User: The target is a DUF5783 family protein from Halobacteria.

Target sequence: MATFDPEKFEDKYVHYFPELQRAYKNAFNRINEQYDSTLVHAIDQQVLNESEPFYEEGEFRIELPDDPYDRITGVVVEEEQFETVLEAHIEAIEAELERVFNI

Starting nanobody sequence: EVQLVESGGGLVQAGGSLRLSCVASGIIFSLPFMAWYRQPPGNERDWVATIMLKHTKYADSVKGRFTVSRDNAKNTLYLQMNSLEPEDTATYYCWDFFSDIWGQGTLVTVSS

Predicted starting complex, target first:
Amino acid sequence: MATFDPEKFEDKYVHYFPELQRAYKNAFNRINEQYDSTLVHAIDQQVLNESEPFYEEGEFRIELPDDPYDRITGVVVEEEQFETVLEAHIEAIEAELERVFNI
Amino acid sequence: EVQLVESGGGLVQAGGSLRLSCVASGIIFSLPFMAWYRQPPGNERDWVATIMLKHTKYADSVKGRFTVSRDNAKNTLYLQMNSLEPEDTATYYCWDFFSDIWGQGTLVTVSS
Repeated sequence: MATFDPEKFEDKYVHYFPELQRAYKNAFNRINEQYDSTLVHAIDQQVLNESEPFYEEGEFRIELPDDPYDRITGVVVEEEQFETVLEAHIEAIEAELERVFNI
Repeated sequence: EVQLVESGGGLVQAGGSLRLSCVASGIIFSLPFMAWYRQPPGNERDWVATIMLKHTKYADSVKGRFTVSRDNAKNTLYLQMNSLEPEDTATYYCWDFFSDIWGQGTLVTVSS
């Protein structure tokens, strides 16, 4: 269990690499149990692997790459369903970051 | 069953280039946290490079010569190796943090 230091999160890939990996992995596993697995994999691989976690004003925030829906290939999904699952996945990552850092 | 399969190794002259591929097969196709390692003949496995979301990090010995990239549509991780040196001779492995799975390795031999 890591003691969270917001200043260290500014250089998170040096200080918190295992914690970031754990949070993303746990969020993926949770969302993959709740939603269509093909869509969840596509979102993880084609959108979220280009994301960036930030800690700002006491909260985690996940910055997405440009045009997330347009990045999806290999699965057929309506934009509304895509947005629903993506939002849930982002919220899961934020929740897992809080859990991993015990905050 | 989940597997990682490396390919692209071979014999190359010093100063040459190779591109290694690591293809994920099975039901797990998540590449956000992956790494390349290498094992020189008679030595331990050494870290080469890591890809972490949109960021990459390299061992000092390969900086500026090696590049990690992903093709998300193909579930493939790449290692582009330029300006190869005899000291780069090794079996190269990819590793996936999510599944804690290693590939079988692909041999790269760099001759002087």

Advisor: All structures and binding effects discussed here come from computation, and none is an experimental finding.

User: With each chain numbered sequentially, what does F33W in the binder's CDR1 do?

Advisor: The predicted effect is positive. Phe33 rests against the target's Phe17, Leu20, Gln21 and Tyr24, and Trp33 keeps those partners, so its larger ring probably covers this mostly hydrophobic helical patch more fully. Nearby, CDR1 gains packing against the target's His41 and Gln45, although a backbone hydrogen bond to Gln45 and some CDR2 packing disappear. Trp33 enters the parent sequence, the best design so far.

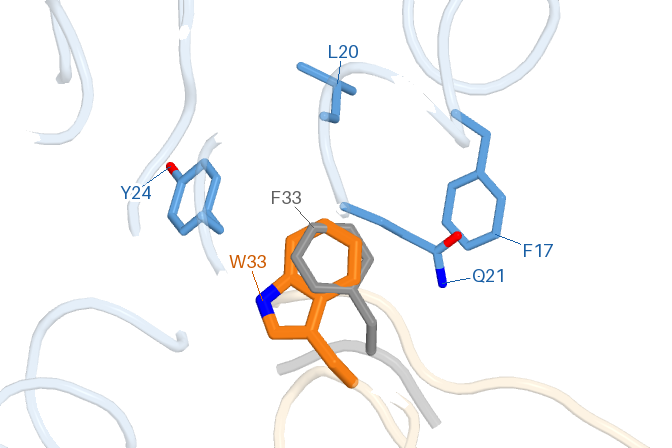
F33W beside the target's Phe17, Leu20, Gln21 and Tyr24, with the old side chain gray, the new one orange and target residues blue. In every panel, a dashed line is a polar contact in that particular model; the text goes by what most predictions agree on, which may be fewer bonds.

User: What about K54M in CDR2?

Advisor: It is expected to hurt, so Lys54 stays. Lysine packs against the target's Glu50 and makes a backbone-to-backbone hydrogen bond with Asn49. Methionine keeps only the packing, and the binder's His55 loses its hydrogen bond to the target's Glu52. A positive charge plausibly suits this acidic stretch better than a neutral chain.

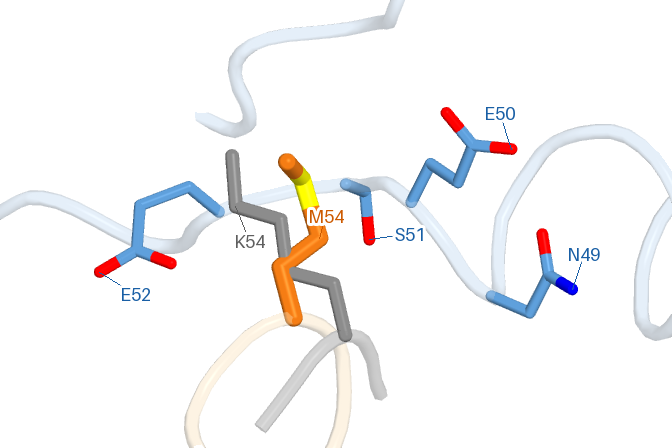
K54M with the target's Asn49, Glu50, Ser51 and Glu52.

User: How does S30N in CDR1 fare?

Advisor: Here the predicted effect is negative. Ser30 and Asn30 both hydrogen-bond to the target's Asp44, but with asparagine the binder's Phe29 no longer packs against the target's His41, nor Leu31 against Gln45. The bulkier side chain may push the loop out of place. The parent sequence keeps serine.

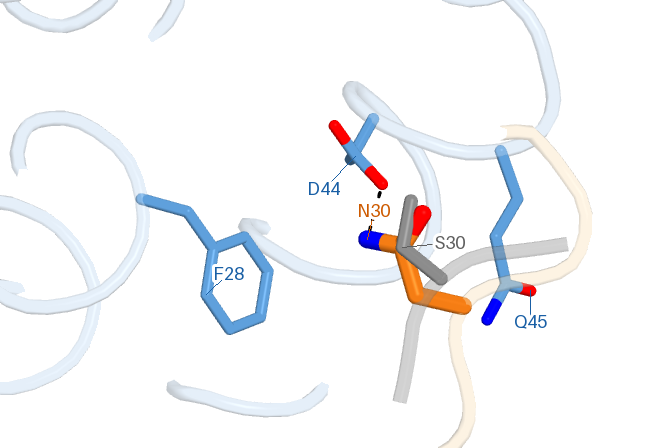
S30N with the target's Phe28, Asp44 and Gln45.

User: The next step is F98R in CDR3. What happens?

Advisor: This is expected to hurt badly, and Phe98 is retained. Its ring lies against the target's Tyr24, Lys25 and Phe28, while its backbone hydrogen-bonds to Lys25. The arginine variant has no reliable predicted placement, so its contacts are unknown. Removing an aromatic ring and putting a positive charge near Lys25 are both plausible costs.

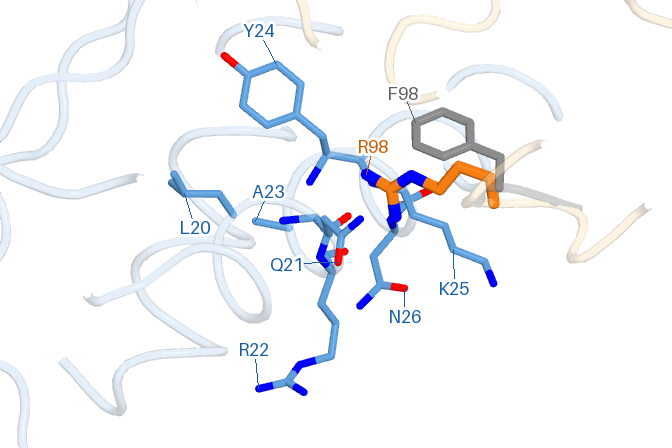
F98R laid onto the earlier design's pose, with the target's Leu20 through Asn26.

User: And W33D in CDR1?

Advisor: The predicted effect is strongly negative. Trp33 covers the target's Phe17, Leu20, Gln21 and Tyr24, whereas with aspartate the binder cannot be positioned with any confidence. A short, charged side chain would likely leave that patch uncovered and be costly to bury. Trp33 remains.

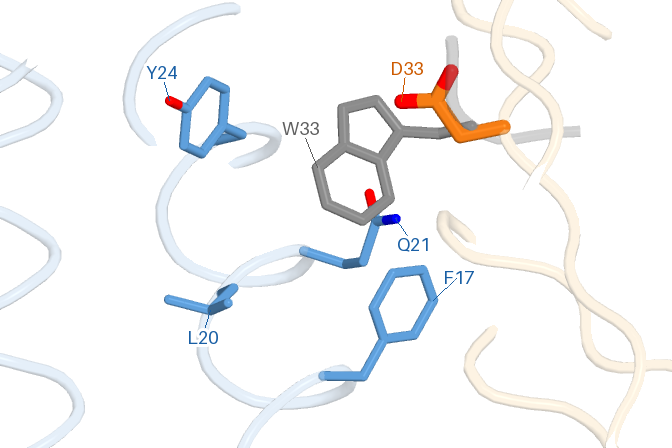
W33D with the target's Phe17, Leu20, Gln21 and Tyr24.

User: What comes of I27L, also in CDR1?

Advisor: It is expected to help. Ile27 contributes a backbone hydrogen bond to the target's His41, while Leu27 instead packs against Ser37 and His41. Leucine branches farther from the backbone, which may let it reach this helix more easily. Elsewhere, the binder's Thr50 gains packing with the target's Phe17, and Arg70 loses it with Asn49. Leu27 joins Trp33 in the parent sequence.

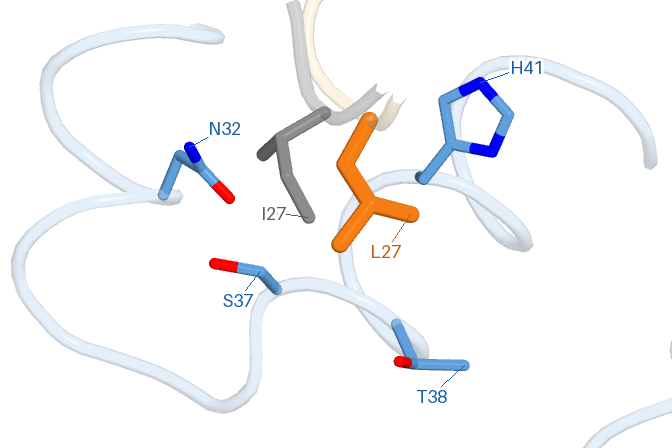
I27L with the target's Asn32, Ser37, Thr38 and His41.

User: What does I28H do next door?

Advisor: Its predicted effect is large and negative, so Ile28 stays. Isoleucine packs against the target's Phe28, but histidine only grazes Phe28, Asn29, Asn32 and His41. The binder's Phe29 also loses its backbone hydrogen bond to the target's His41. A nonpolar side chain seems a better partner for the Phe28 ring than a polar imidazole.

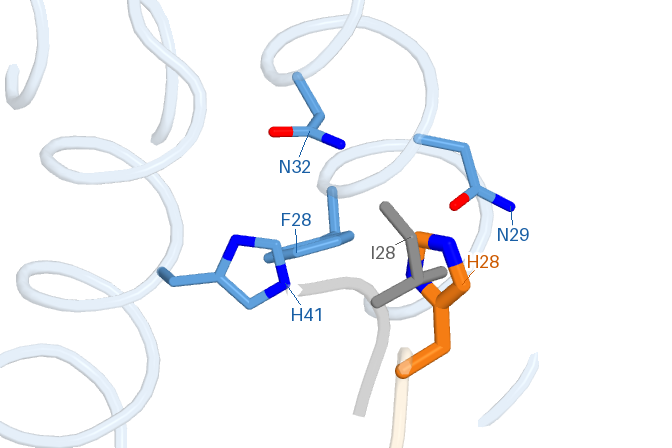
I28H with the target's Phe28, Asn29, Asn32 and His41.

User: How about K57L in CDR2?

Advisor: The predicted effect is positive, and Leu57 is carried forward with Trp33 and Leu27. Lys57 only brushes the target's Tyr13, and leucine makes no lasting contact with the target, so the contacts do not explain the gain.

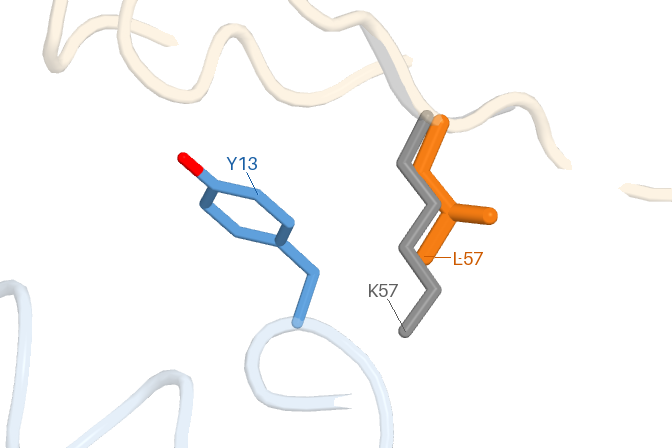
K57L with the target's Tyr13.

User: Back in CDR1, what does S30T do?

Advisor: It is expected to hurt considerably. Serine's hydrogen bond to the target's Asp44 vanishes, and threonine merely skims Gln45. The binder also loses Leu27 packing against the target's His41, along with the backbone hydrogen bonds from Phe29 to His41 and Leu31 to Gln45. Asparagine and threonine both disturb neighboring contacts, which suggests that this position has little room for anything larger than serine. Ser30 is kept.

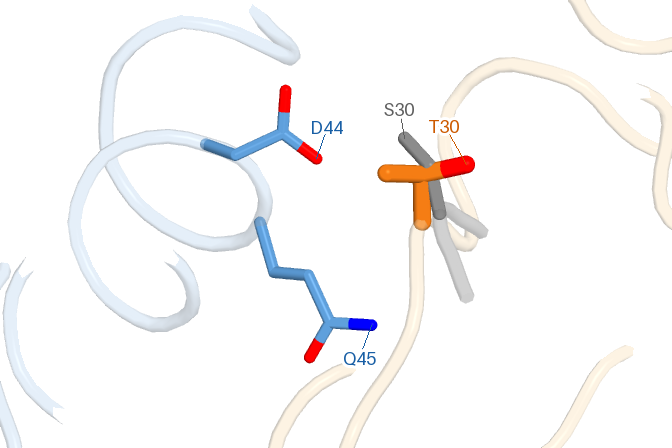
S30T with the target's Asp44 and Gln45.

User: And F29H in the same loop?

Advisor: A strongly negative effect is predicted, leaving Phe29 in place. Phenylalanine packs against the target's His41 and Gln45 and hydrogen-bonds to His41 through its backbone. Histidine holds no stable contact, and the binder's Leu31 loses both its packing and its backbone hydrogen bond with Gln45. A smaller, more polar ring apparently cannot seat the loop on this helix.

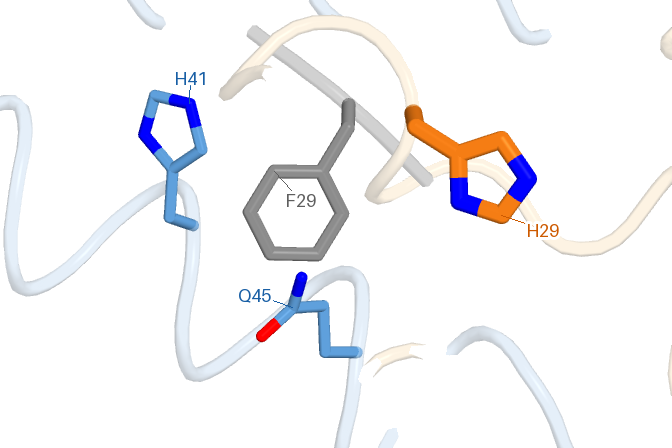
F29H with the target's His41 and Gln45.

User: What is the outcome of M52F in CDR2?

Advisor: The edit is expected to hurt substantially. Met52 packs against the target's Tyr13 and Phe17, and phenylalanine extends this to Leu20, Gln21 and Tyr24. However, the binder loses Leu27 packing with the target's His41, the Ser30 hydrogen bond to Asp44 and Phe98 packing with Tyr24. The rigid ring reaches the patch that Trp33 already occupies and may shift the whole binder. Met52 stays.

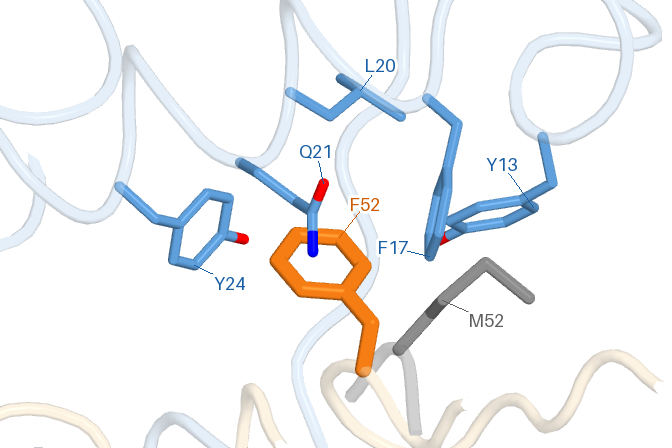
M52F with the target's Tyr13, Phe17, Leu20, Gln21 and Tyr24.

User: What about H55Y in that loop?

Advisor: The predicted effect is roughly neutral. Both histidine and tyrosine pack against the target's Tyr13 and hydrogen-bond to Glu52, so either ring, each with a polar group, appears able to fill the role. The parent sequence keeps His55.

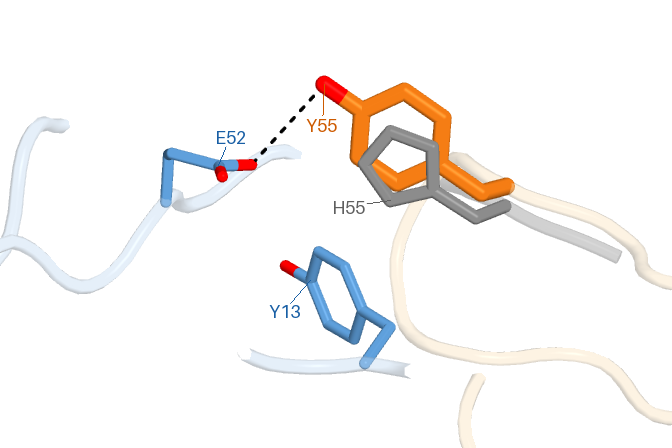
H55Y with the target's Tyr13 and Glu52.

User: How does F29V in CDR1 turn out?

Advisor: It is expected to hurt a great deal and is not adopted. Valine lacks phenylalanine's packing against the target's His41 and Gln45, and its backbone hydrogen-bonds to Gln45 instead of His41. The binder's Leu27 also loses its packing with His41, and Leu31 its hold on Gln45. Hydrophobicity alone seems insufficient without the reach of the phenyl ring.

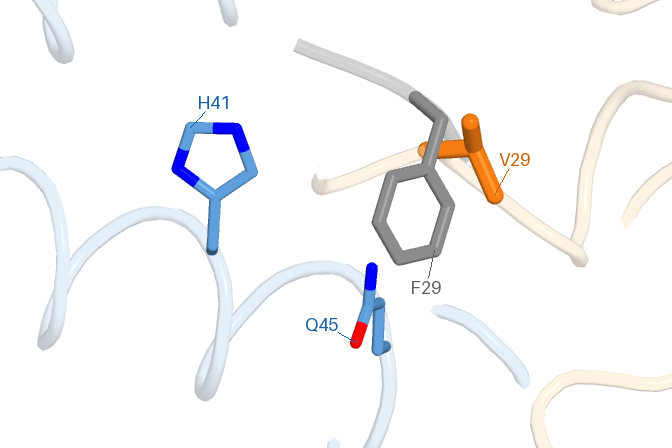
F29V with the target's His41 and Gln45.

User: And F29T?

Advisor: The predicted effect is strongly negative, so Phe29 remains. Threonine preserves the backbone hydrogen bond to the target's His41 and adds a hydrogen bond to Gln45, yet packs against neither. The binder's Leu31 again loses its contacts with Gln45. Histidine, valine and threonine all give up the same packing, which points to a need for a large nonpolar ring.

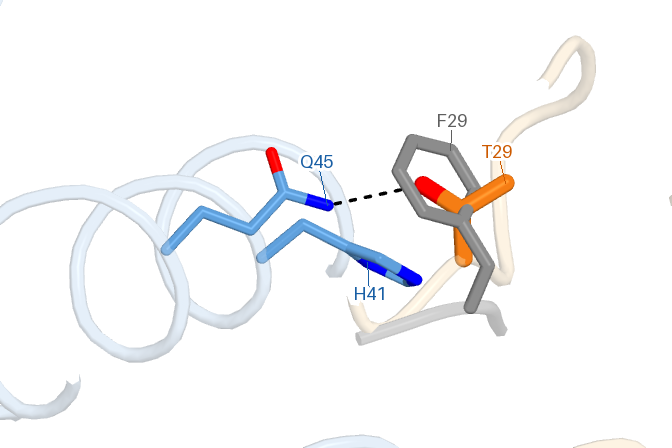
F29T with the target's His41 and Gln45.

User: What does L53N in CDR2 do?

Advisor: This step is expected to hurt severely. Leu53 packs against the target's Tyr24, while the asparagine variant yields no dependable binding arrangement to inspect. Asparagine is close to leucine in size, so the likely problem is a polar amide where nonpolar contact is preferred. Leu53 is retained.

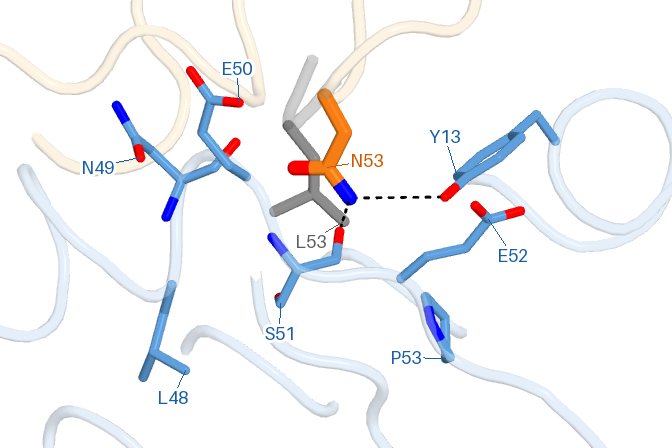
L53N with the target's Tyr13 and Leu48 through Pro53.

User: What happens with W33L in CDR1?

Advisor: The predicted effect is negative and large, so Trp33 stays. Leucine still meets the target's Phe17 and Gln21 but misses Leu20 and Tyr24. The binder's Met52 picks up Leu20 and Gln21, while CDR1 loses packing with His41 and backbone hydrogen bonds to His41 and Gln45. Taken with phenylalanine and aspartate, this suggests that the patch rewards a broad aromatic surface.

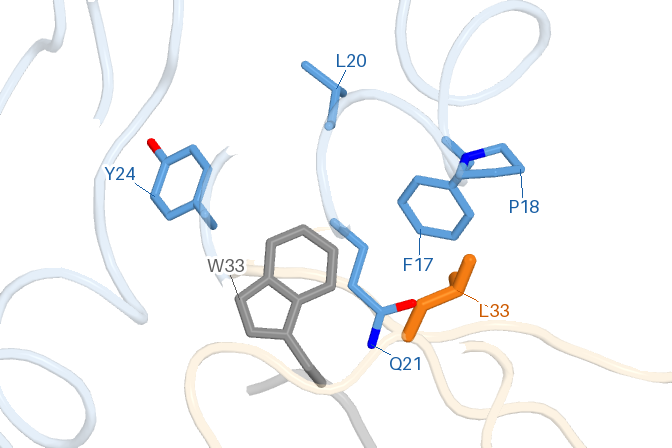
W33L with the target's Phe17, Pro18, Leu20, Gln21 and Tyr24.

User: Which design is best overall?

Advisor: The one carrying F33W+I27L+K57L. Its predicted binding is far better than that of the starting nanobody, with moderate confidence in the modelled interface.

Final sequence: EVQLVESGGGLVQAGGSLRLSCVASGLIFSLPWMAWYRQPPGNERDWVATIMLKHTLYADSVKGRFTVSRDNAKNTLYLQMNSLEPEDTATYYCWDFFSDIWGQGTLVTVSS

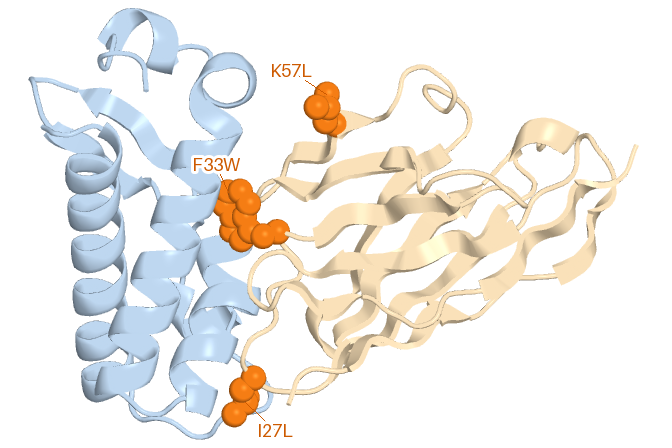
The final complex, with the target pale blue, the binder pale orange and the side chains that differ from the start as orange spheres.

User: What does this target want from a binder?

Advisor: The predictions favor nonpolar coverage of the target's helical surface from Phe17 to Phe28. That means tryptophan at binder position 33, phenylalanine at 98, leucine at 53, isoleucine at 28 and a flexible methionine at 52.

Along the target's His41, Asp44 and Gln45, they favor leucine at binder position 27, phenylalanine at 29 and a small serine at 30, with backbone hydrogen bonds from Phe29 and Leu31. Near the target's Glu50 and Glu52, lysine is preferred at binder position 54, and histidine or tyrosine serves at 55. Leucine at 57 is favored for reasons that remain unclear. The binder's framework residues Arg70 and Asn72 hydrogen-bond to the target's backbone at Asn49 and Gln45, though no edit tests them.

The predictions argue against polar or charged replacements for the binder's nonpolar contact residues, smaller side chains at 29 or 33, and extra bulk at 30 or 52. They also disfavor edits that gain a local contact while loosening CDR1 from the target's His41 and Gln45.